# Recognition of a Roadblock/LAMTOR2 domain by a nanobody

The surface covered by this nanobody comprised a helix, a neighbouring strand and nearby loops of a Roadblock/LAMTOR2 domain-containing protein from Gammaproteobacteria. All structures and effects on binding described here were computed, and none was measured.

Target sequence: MALSKQLTSDLHQLFIEYAENDYALDMISLATTDGFPVHHFSRLHDELDIETMAAAASTLYSVSNAVAKQILSKQFKITFIESEQGNIAFVSLKINDQDFVLSMSASNAMNIANLRLLINRLATKICTLDLPNIA

Starting nanobody: EVQLVESGGGLVQPGGSLRLSCAASGFTFDDFEDSWVRQAPGKGLEWVATISYDGSYTDYVDSVKGRFTISRDNAKKSLYLQMNSLRAEDTAVYYCARIELGSTIRRYRGQGTLVTVSS

Folding the sequences together gives this model.
Amino acid sequence: MALSKQLTSDLHQLFIEYAENDYALDMISLATTDGFPVHHFSRLHDELDIETMAAAASTLYSVSNAVAKQILSKQFKITFIESEQGNIAFVSLKINDQDFVLSMSASNAMNIANLRLLINRLATKICTLDLPNIA
Amino acid sequence: EVQLVESGGGLVQPGGSLRLSCAASGFTFDDFEDSWVRQAPGKGLEWVATISYDGSYTDYVDSVKGRFTISRDNAKKSLYLQMNSLRAEDTAVYYCARIELGSTIRRYRGQGTLVTVSS
């Protein structure tokens, strides 16, 4: 899906703002729920395969949502991966009435609670850039 | 039915102040973060400020830091934006917005209130 030039520019500025305000953030990625990359930021030198990251994020979201909603009758909010080098978070958000997966990775300098706050705040800001009609 | 209704806009001279209000109904007000966004003539939406449900966290776009203050009153189900030292570039339709993240993402905004900053 192609986003408008203005929205793409807004996403770029938001990703840079978040990364510059907290150097523990090493990756931010936005992808469609069917696994296509939309926009990203990475401090990970030459190592980020954005197409593989987008596909993995889509799969993880789909499975996490199914476990919560279809199996346990619970509302999905967020998925974390805890690693020895830091944590990764995944949430969904909406642009142009379509769902996307936002991913955020951080070093051990950022605790999981702060990562949760930052990814939710970024997701909320992105959703405000394309609000629905006033029905 | 979920409703957000903005008020308090108007014509004001540069350097002046306005206080915007947003009345919410039809959902649990004190569970979610709320935001102000604005749309200048011929432009897209711009995020302005966000406040957490308990008021402990606020954030602002750089262009309004130090001039605008977001606040909320959960007992009155109301969100506010105090705008001081207004400039011509603040001219826009201002909307309050609520984003409910999760498996079902819900996005709400009101009809907006026009703020015109002009000599």
């Amino acid at each position: 899906m192609a986003l408008s030039k203005q929205l793409t520019s807004d996403l770029h500025q938001l990703f840079i703002e978040y990364a510059e305000n907290d150097y523990a953030l090493d990756m931010i990625s936005l992808a469609t729920t069917d696994g296509f990359p939309v926009h990203h930021f990475s401090r990970l030198h030459d190592e980020l395969d954005i197409e593989t990251m987008a596909a993995a994020a889509s799969t993880l979201y789909s499975v996490s949502n199914a476990v919560a909603k279809q199996i346990l009758s619970k509302q999905f909010k967020i998925t974390f991966i805890e690693s020895e080098q830091g944590n990764i978070a995944f949430v969904s958000l909406k642009i142009n009435d379509q769902d996307f997966v936002l991913s955020m990775s951080a070093s051990n300098a950022m605790n999981i609670a702060n990562l949760r706050l930052l990814i939710n705040r970024l997701a909320t800001k992105i959703c405000t850039l394309d609000l629905p009609n006033i029905a | 039915e979920v409703q957000l209704v903005e008020s308090g806009g108007g014509l004001v001279q540069p350097g002046g102040s306005l206080r915007l209000s947003c009345a919410a109904s039809g959902f649990t007000f004190d569970d979610f973060e709320d935001s102000w966004v604005r749309q200048a003539p011929g432009k897209g939406l711009e995020w302005v400020a966000t406040i957490s449900y308990d008021g402990s966290y606020t954030d602002y776009v750089d262009s309004v830091k130090g001039r605008f203050t977001i606040s909320r009153d959960n007992a009155k189900k109301s969100l506010y934006l105090q705008m001081n030292s207004l400039r011509a570039e603040d001219t826009a339709v201002y909307y309050c917005a609520r984003i409910e993240l999760g498996s079902t993402i819900r996005r709400y905004r009101g009809q907006g209130t026009l703020v015109t900053v002009s000599s």

Numbering ran sequentially along each chain, without an antibody scheme. Initially, the binder's CDR2 met target R121 and K125, its framework lay around target L131, and CDR3 spanned helix, strand and loops. Every substitution was made in the binder, and each mutant was compared with the template, the best design up to that point.

1. The first mutant combined I99L, L101D and S103H in CDR3. I99 had rested on target T124, C127 and T128, L101 had touched N120 and A123, and S103 had hydrogen-bonded to Q75 and the F76 backbone. Checked in silico, the mutant looked like a downgrade and was dropped. No reliable pose emerged, and no single substitution could be blamed.

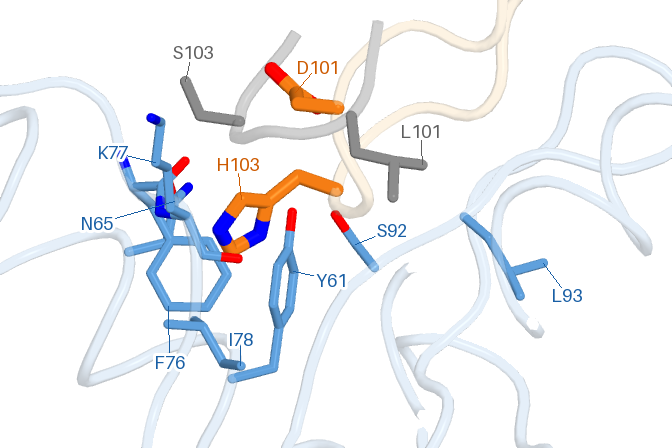
S103H and L101D are overlaid on the template near target Y61, F76 and S92, with old side chains gray, new ones orange and target residues blue. Throughout, dashed lines are the polar contacts of just the one model drawn; the discussion ignores those that don't recur across predictions.

2. F29S replaced a CDR1 residue that had no lasting target contact. The prediction was that it might render the binder less potent, so the template stood. The complex could not be modelled with confidence, but the phenyl ring may have supported the loop's fold.

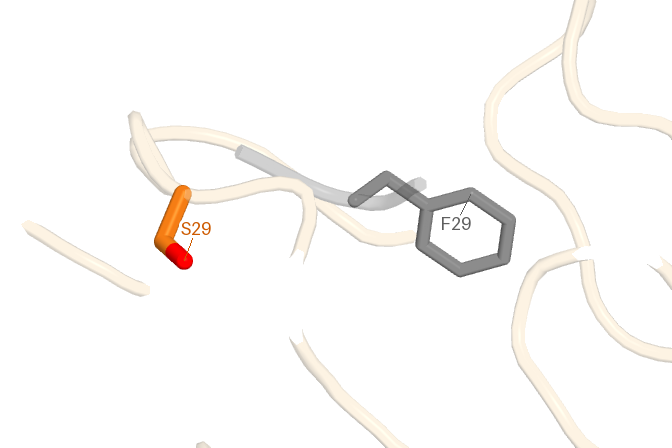
F29S is overlaid on the template, with no target residue close enough to draw.

3. R107K altered a CDR3 arginine that lay against target K94, L131 and P132 and formed salt bridges with D97 and D130. In the model it seemed to favor complex formation, and the mutant became the template. Lysine kept the D130 bridge and hydrogen-bonded to the backbone of target K94, C127 and D130, whereas arginine had bonded only to that of D130. Its compact ammonium group perhaps fitted better among these carbonyls.

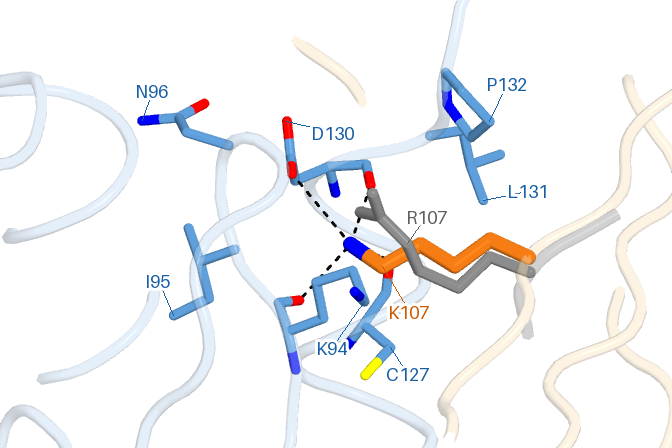
R107K is shown with target K94, C127, D130 and P132.

4. I99N placed an amide where isoleucine had touched target T124, C127 and T128. In silico this looked like a severe downgrade, and it was discarded. No dependable pose was found; burying a polar group against this part of the helix was probably costly.

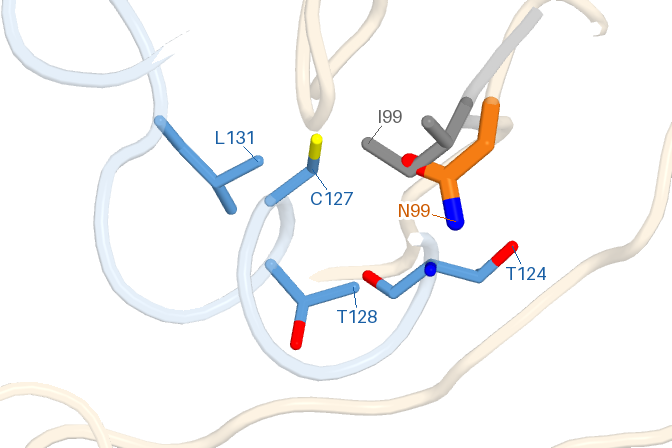
I99N is overlaid on the template beside target T124, C127 and T128.

5. T104I changed a CDR3 residue without a steady target partner. The calculation suggested a more potent binder, and the substitution was kept. Isoleucine made no steady contact in this model either, leaving the gain unexplained, although an effect on loop conformation was possible.

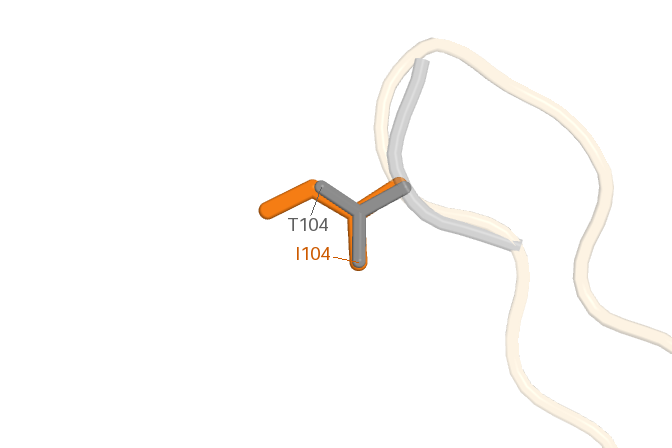
T104I is shown with no target residue in drawing range.

6. Y53Q in CDR2 accompanied S103A and R106T. Of the original residues, only S103 had engaged the target, at Q75 and F76. The set was predicted to disfavor complex formation strongly and was not retained. Without a trustworthy pose, the cause remained open.

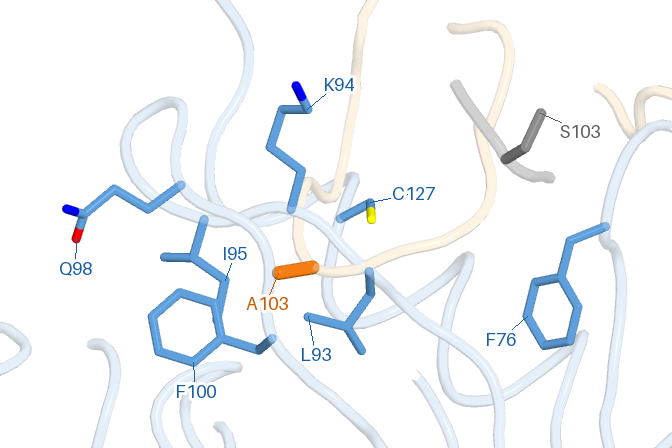
S103A is overlaid on the template near target F76, L93 and K94.

7. E33Y in CDR1 was combined with S103A and K107A. E33 had formed a salt bridge with target R121, S103 had bonded to Q75 and F76, and K107 had engaged D130 and the nearby backbone. Checked in silico, the mutant looked like a major upgrade and became the template. Y33 hydrogen-bonded to target R121 and lay against it and T124, A103 still touched F76, and A107 only grazed the target. Elsewhere, binder D31 gained a salt bridge with target K77, and binder D62 no longer sat near the like-charged target E17. The new aromatic packing may have outweighed the lost polar bonds, but no substitution was tested alone.

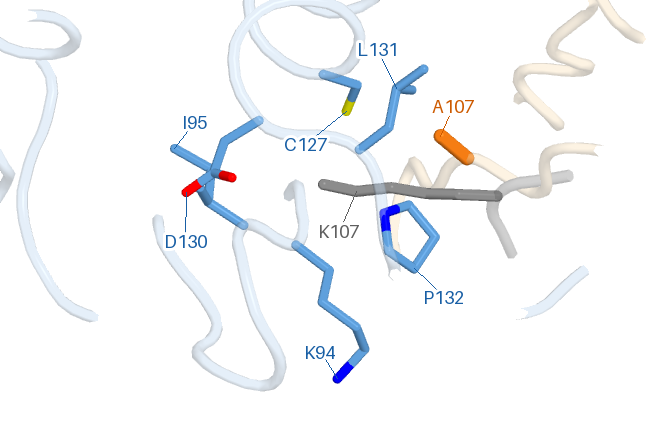
K107A is shown with target C127, D130, L131 and P132.

8. F29S, L101F and R106T came next. F29 had no steady partner, L101 touched target N120, and R106 brushed K94 and C127. The mutant was predicted to be about as potent as the template, which stayed. F101 still met target N120 and T106 brushed K94. Small changes elsewhere may have cancelled out: binder A103 gained a backbone hydrogen bond to target Y61, while binder Y33 lost its bond to target R121.

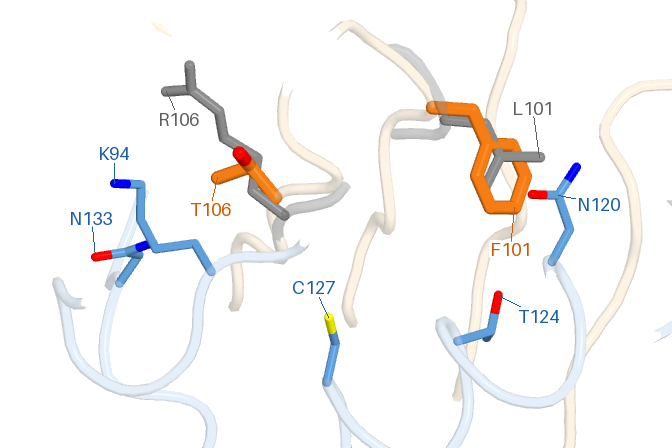
L101F and R106T are shown with target K94, N120 and C127.

9. T58I changed a CDR2 residue with no persistent target contact. In the calculation it seemed to disfavor complex formation sharply, and it was rejected. Isoleucine likewise found no partner, so the contacts offered no explanation.

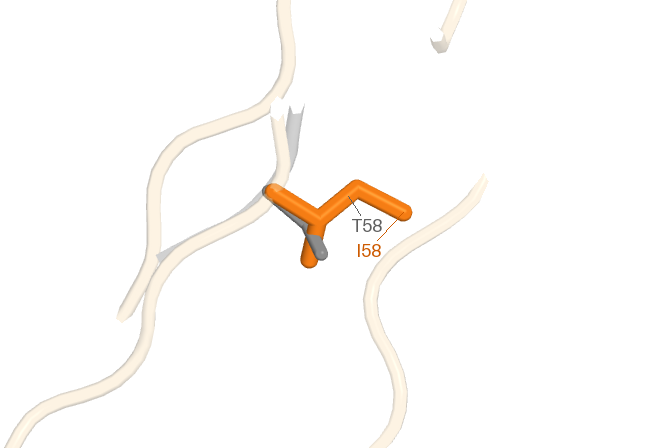
T58I is shown with no target residue near enough to include.

10. L101E, I104N and A107E made CDR3 more polar. L101 had touched target N120, I104 by now lay against S92, L93, K94 and D99, and A107 grazed C127, L131 and P132. In silico the combination looked like a steep downgrade and was dropped. It yielded no credible pose. Lost hydrophobic packing and repulsion near target D130 were both plausible causes.

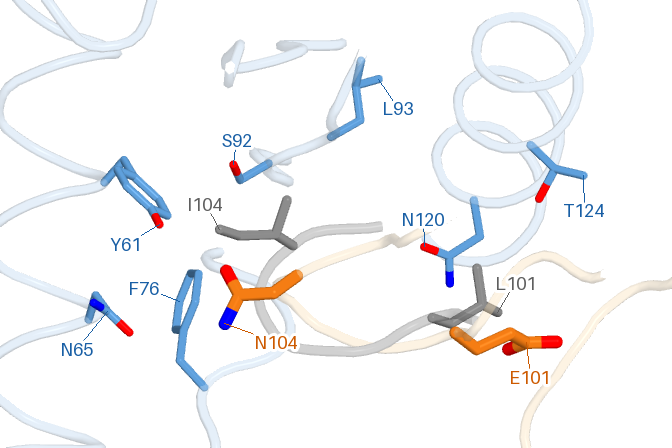
I104N and L101E are overlaid on the template near target S92, L93 and N120.

11. F29S and L101F were tried with F32Y. Neither CDR1 phenylalanine had steady target contacts, while L101 met target N120. Modelling suggested that the trio might render the binder more potent, and it was carried forward. F101 kept the N120 contact, S29 and Y32 made none, and the salt bridge from binder D59 to target K125 disappeared, so the contacts did not explain the gain. Comparison with mutant 8 pointed to adding Y32, retaining R106, or both.

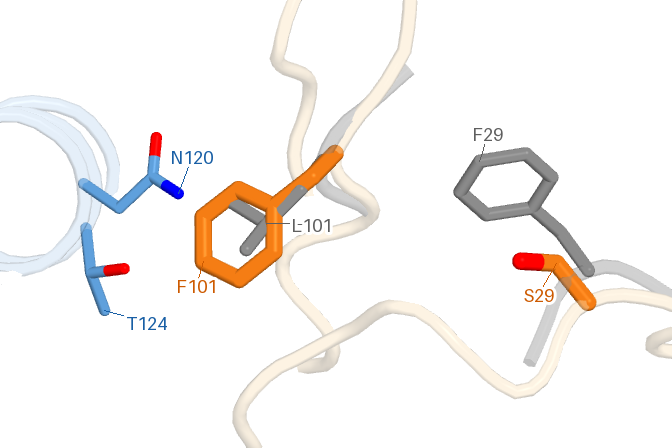
L101F and F29S are shown with target N120 and T124.

12. I105F enlarged a CDR3 residue that nestled against target V91, L93 and A123 while its backbone paired with those of S92 and K94. The substitution was computed to disfavor complex formation strongly, and the template stood. Phenylalanine preserved these contacts and also reached target N120. No lost interaction accounted for the result, though the ring may have crowded the space between strand and helix.

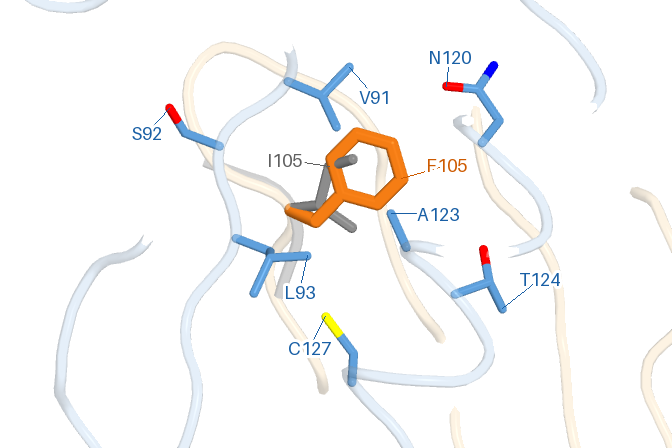
I105F is shown among target V91, L93, N120 and A123.

13. A97W, G102W and I105Q were introduced together. A97 had rested on target L131, G102 had skimmed F76 and K77, and I105 had occupied the site between strand and helix. Checked in silico, the mutant looked like a large downgrade and was set aside. No reliable complex was obtained. Either tryptophan could have clashed, and glutamine probably suited its nonpolar surroundings poorly.

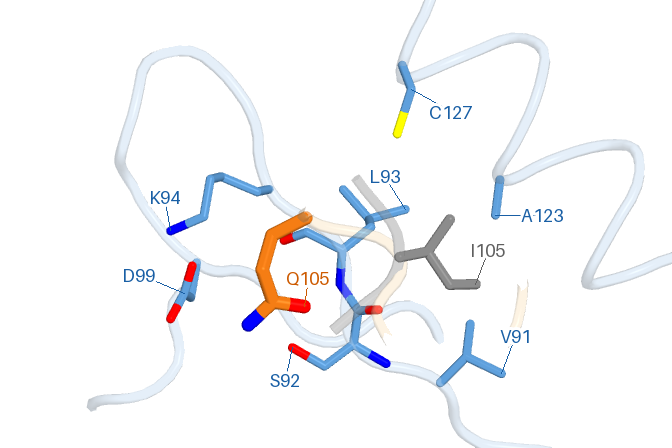
I105Q is overlaid on the template among target V91, L93 and A123.

14. S35A, T50A and Y57L trimmed CDR1 and CDR2. S35 had lightly touched target T124 and T128, T50 had grazed T124, and Y57 had leaned on R121. The mutant was predicted to be far less potent and was not kept. Neither alanine held a contact, L57 merely brushed target L117, and binder Y33 also lost its packing on target R121. Loss of the aromatic cover around that arginine was a likely, though unisolated, cause.

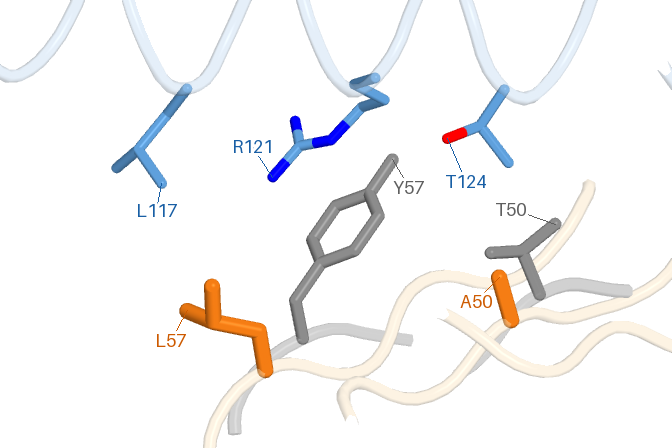
Y57L and T50A are shown with target L117, R121 and T124.

15. I105L put an isomer in place of the isoleucine that touched target V91, L93 and A123. In the model it seemed to disfavor complex formation greatly, so isoleucine stayed. Leucine reached target C127 but lost V91 and the backbone hydrogen bond with K94. Together with mutant 12, this suggested that hydrophobicity was insufficient, and that isoleucine's β-branched shape suited both the cleft and an extended backbone.

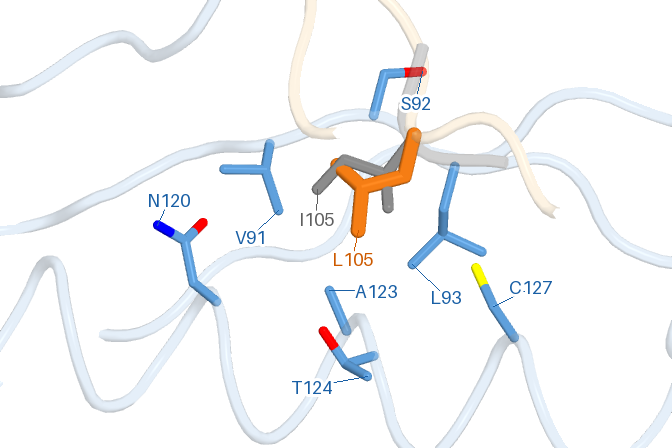
I105L is shown among target V91, L93, A123 and C127.

16. Y33W, A103L and A107F each added bulk. Y33 had contacted target R121 and T124, A103 had lain against F76 and bonded to its backbone, and A107 had grazed C127, L131 and P132. In silico this looked like a major downgrade, and the template was retained. No convincing pose remained; crowding was possible at any of the three sites.

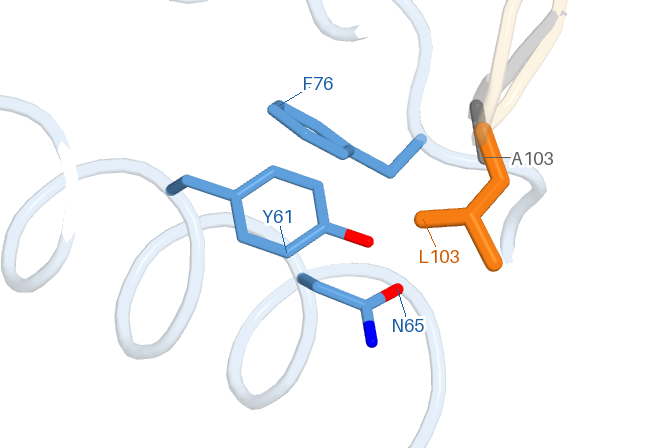
A103L is shown near target Y61, N65 and F76.

17. I104H replaced the side chain lying across target S92, L93, K94 and D99. The calculation indicated a much less potent binder, and the mutant was discarded. Histidine hydrogen-bonded to target Y61 and S92 but lost L93, while binder A97 parted from target L131. The new bonds apparently could not replace nonpolar packing, consistent with the earlier preference for isoleucine over threonine.

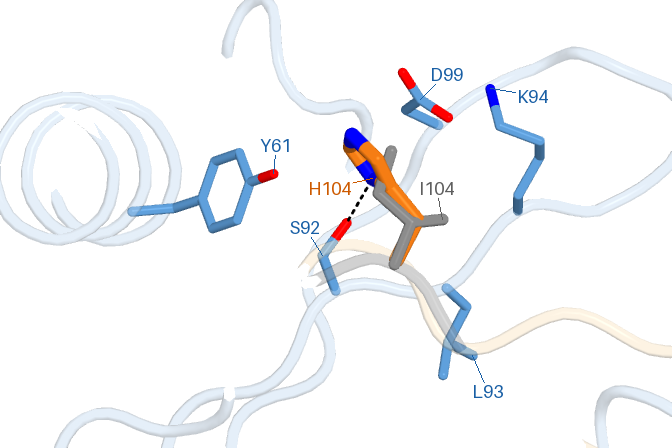
I104H is shown with target Y61, S92, L93 and K94.

18. Y57W, F101D and I104H altered residues that had touched target R121, N120 and the strand around S92, respectively. Together they were predicted to disfavor complex formation strongly and were not adopted. No secure pose was available. I104H had been damaging alone and may have sufficed, so the other two could not be judged.

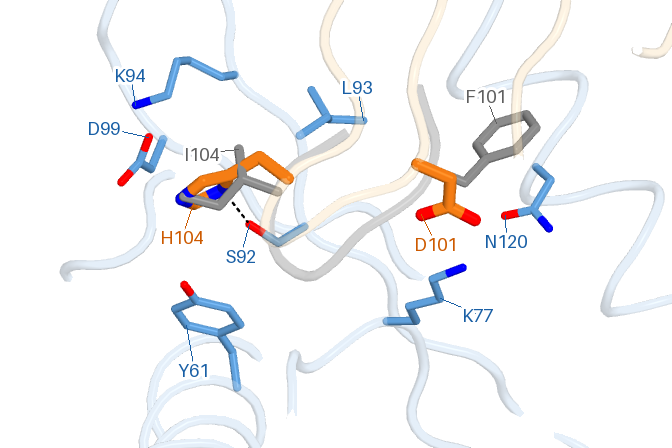
I104H and F101D are shown with target Y61, S92, K94 and N120.

The best design was mutant 11, which was predicted to bind far better than the starting nanobody and had a confidently modelled interface. Its net substitutions were F29S, F32Y, E33Y, L101F, S103A, T104I and R107A.

Final nanobody: EVQLVESGGGLVQPGGSLRLSCAASGFTSDDYYDSWVRQAPGKGLEWVATISYDGSYTDYVDSVKGRFTISRDNAKKSLYLQMNSLRAEDTAVYYCARIEFGAIIRAYRGQGTLVTVSS

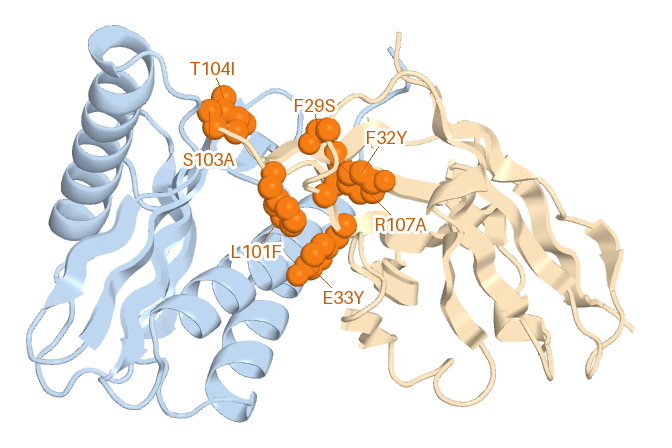
The final complex is shown with the target pale blue, the binder pale orange and side chains that differ from the start as orange spheres.

Against this target, the predictions favored a CDR3 whose backbone paired with the strand at S92 and K94, with isoleucine at binder positions 104 and 105. Along the target helix, they favored nonpolar I99 against T124, leucine or phenylalanine at binder position 101 against N120, and tyrosines at 33 and 57 around R121. Binder V37, L45, W47, A97 and R109 covered the target from K125 to I134, and binder D31 paired with target K77. Alanine served at binder positions 103 and 107, although the evidence for this, as for the tyrosines and position 101, came from combined substitutions.

The predictions disfavored polar replacements at binder positions 99 and 104, leucine or phenylalanine at 105, and isoleucine at 58. Less certainly, they argued against acidic residues at 101 and 107 and bulky hydrophobic ones at the small CDR3 positions. Overall, closely fitted packing appeared to count for more than additional hydrogen bonds or salt bridges.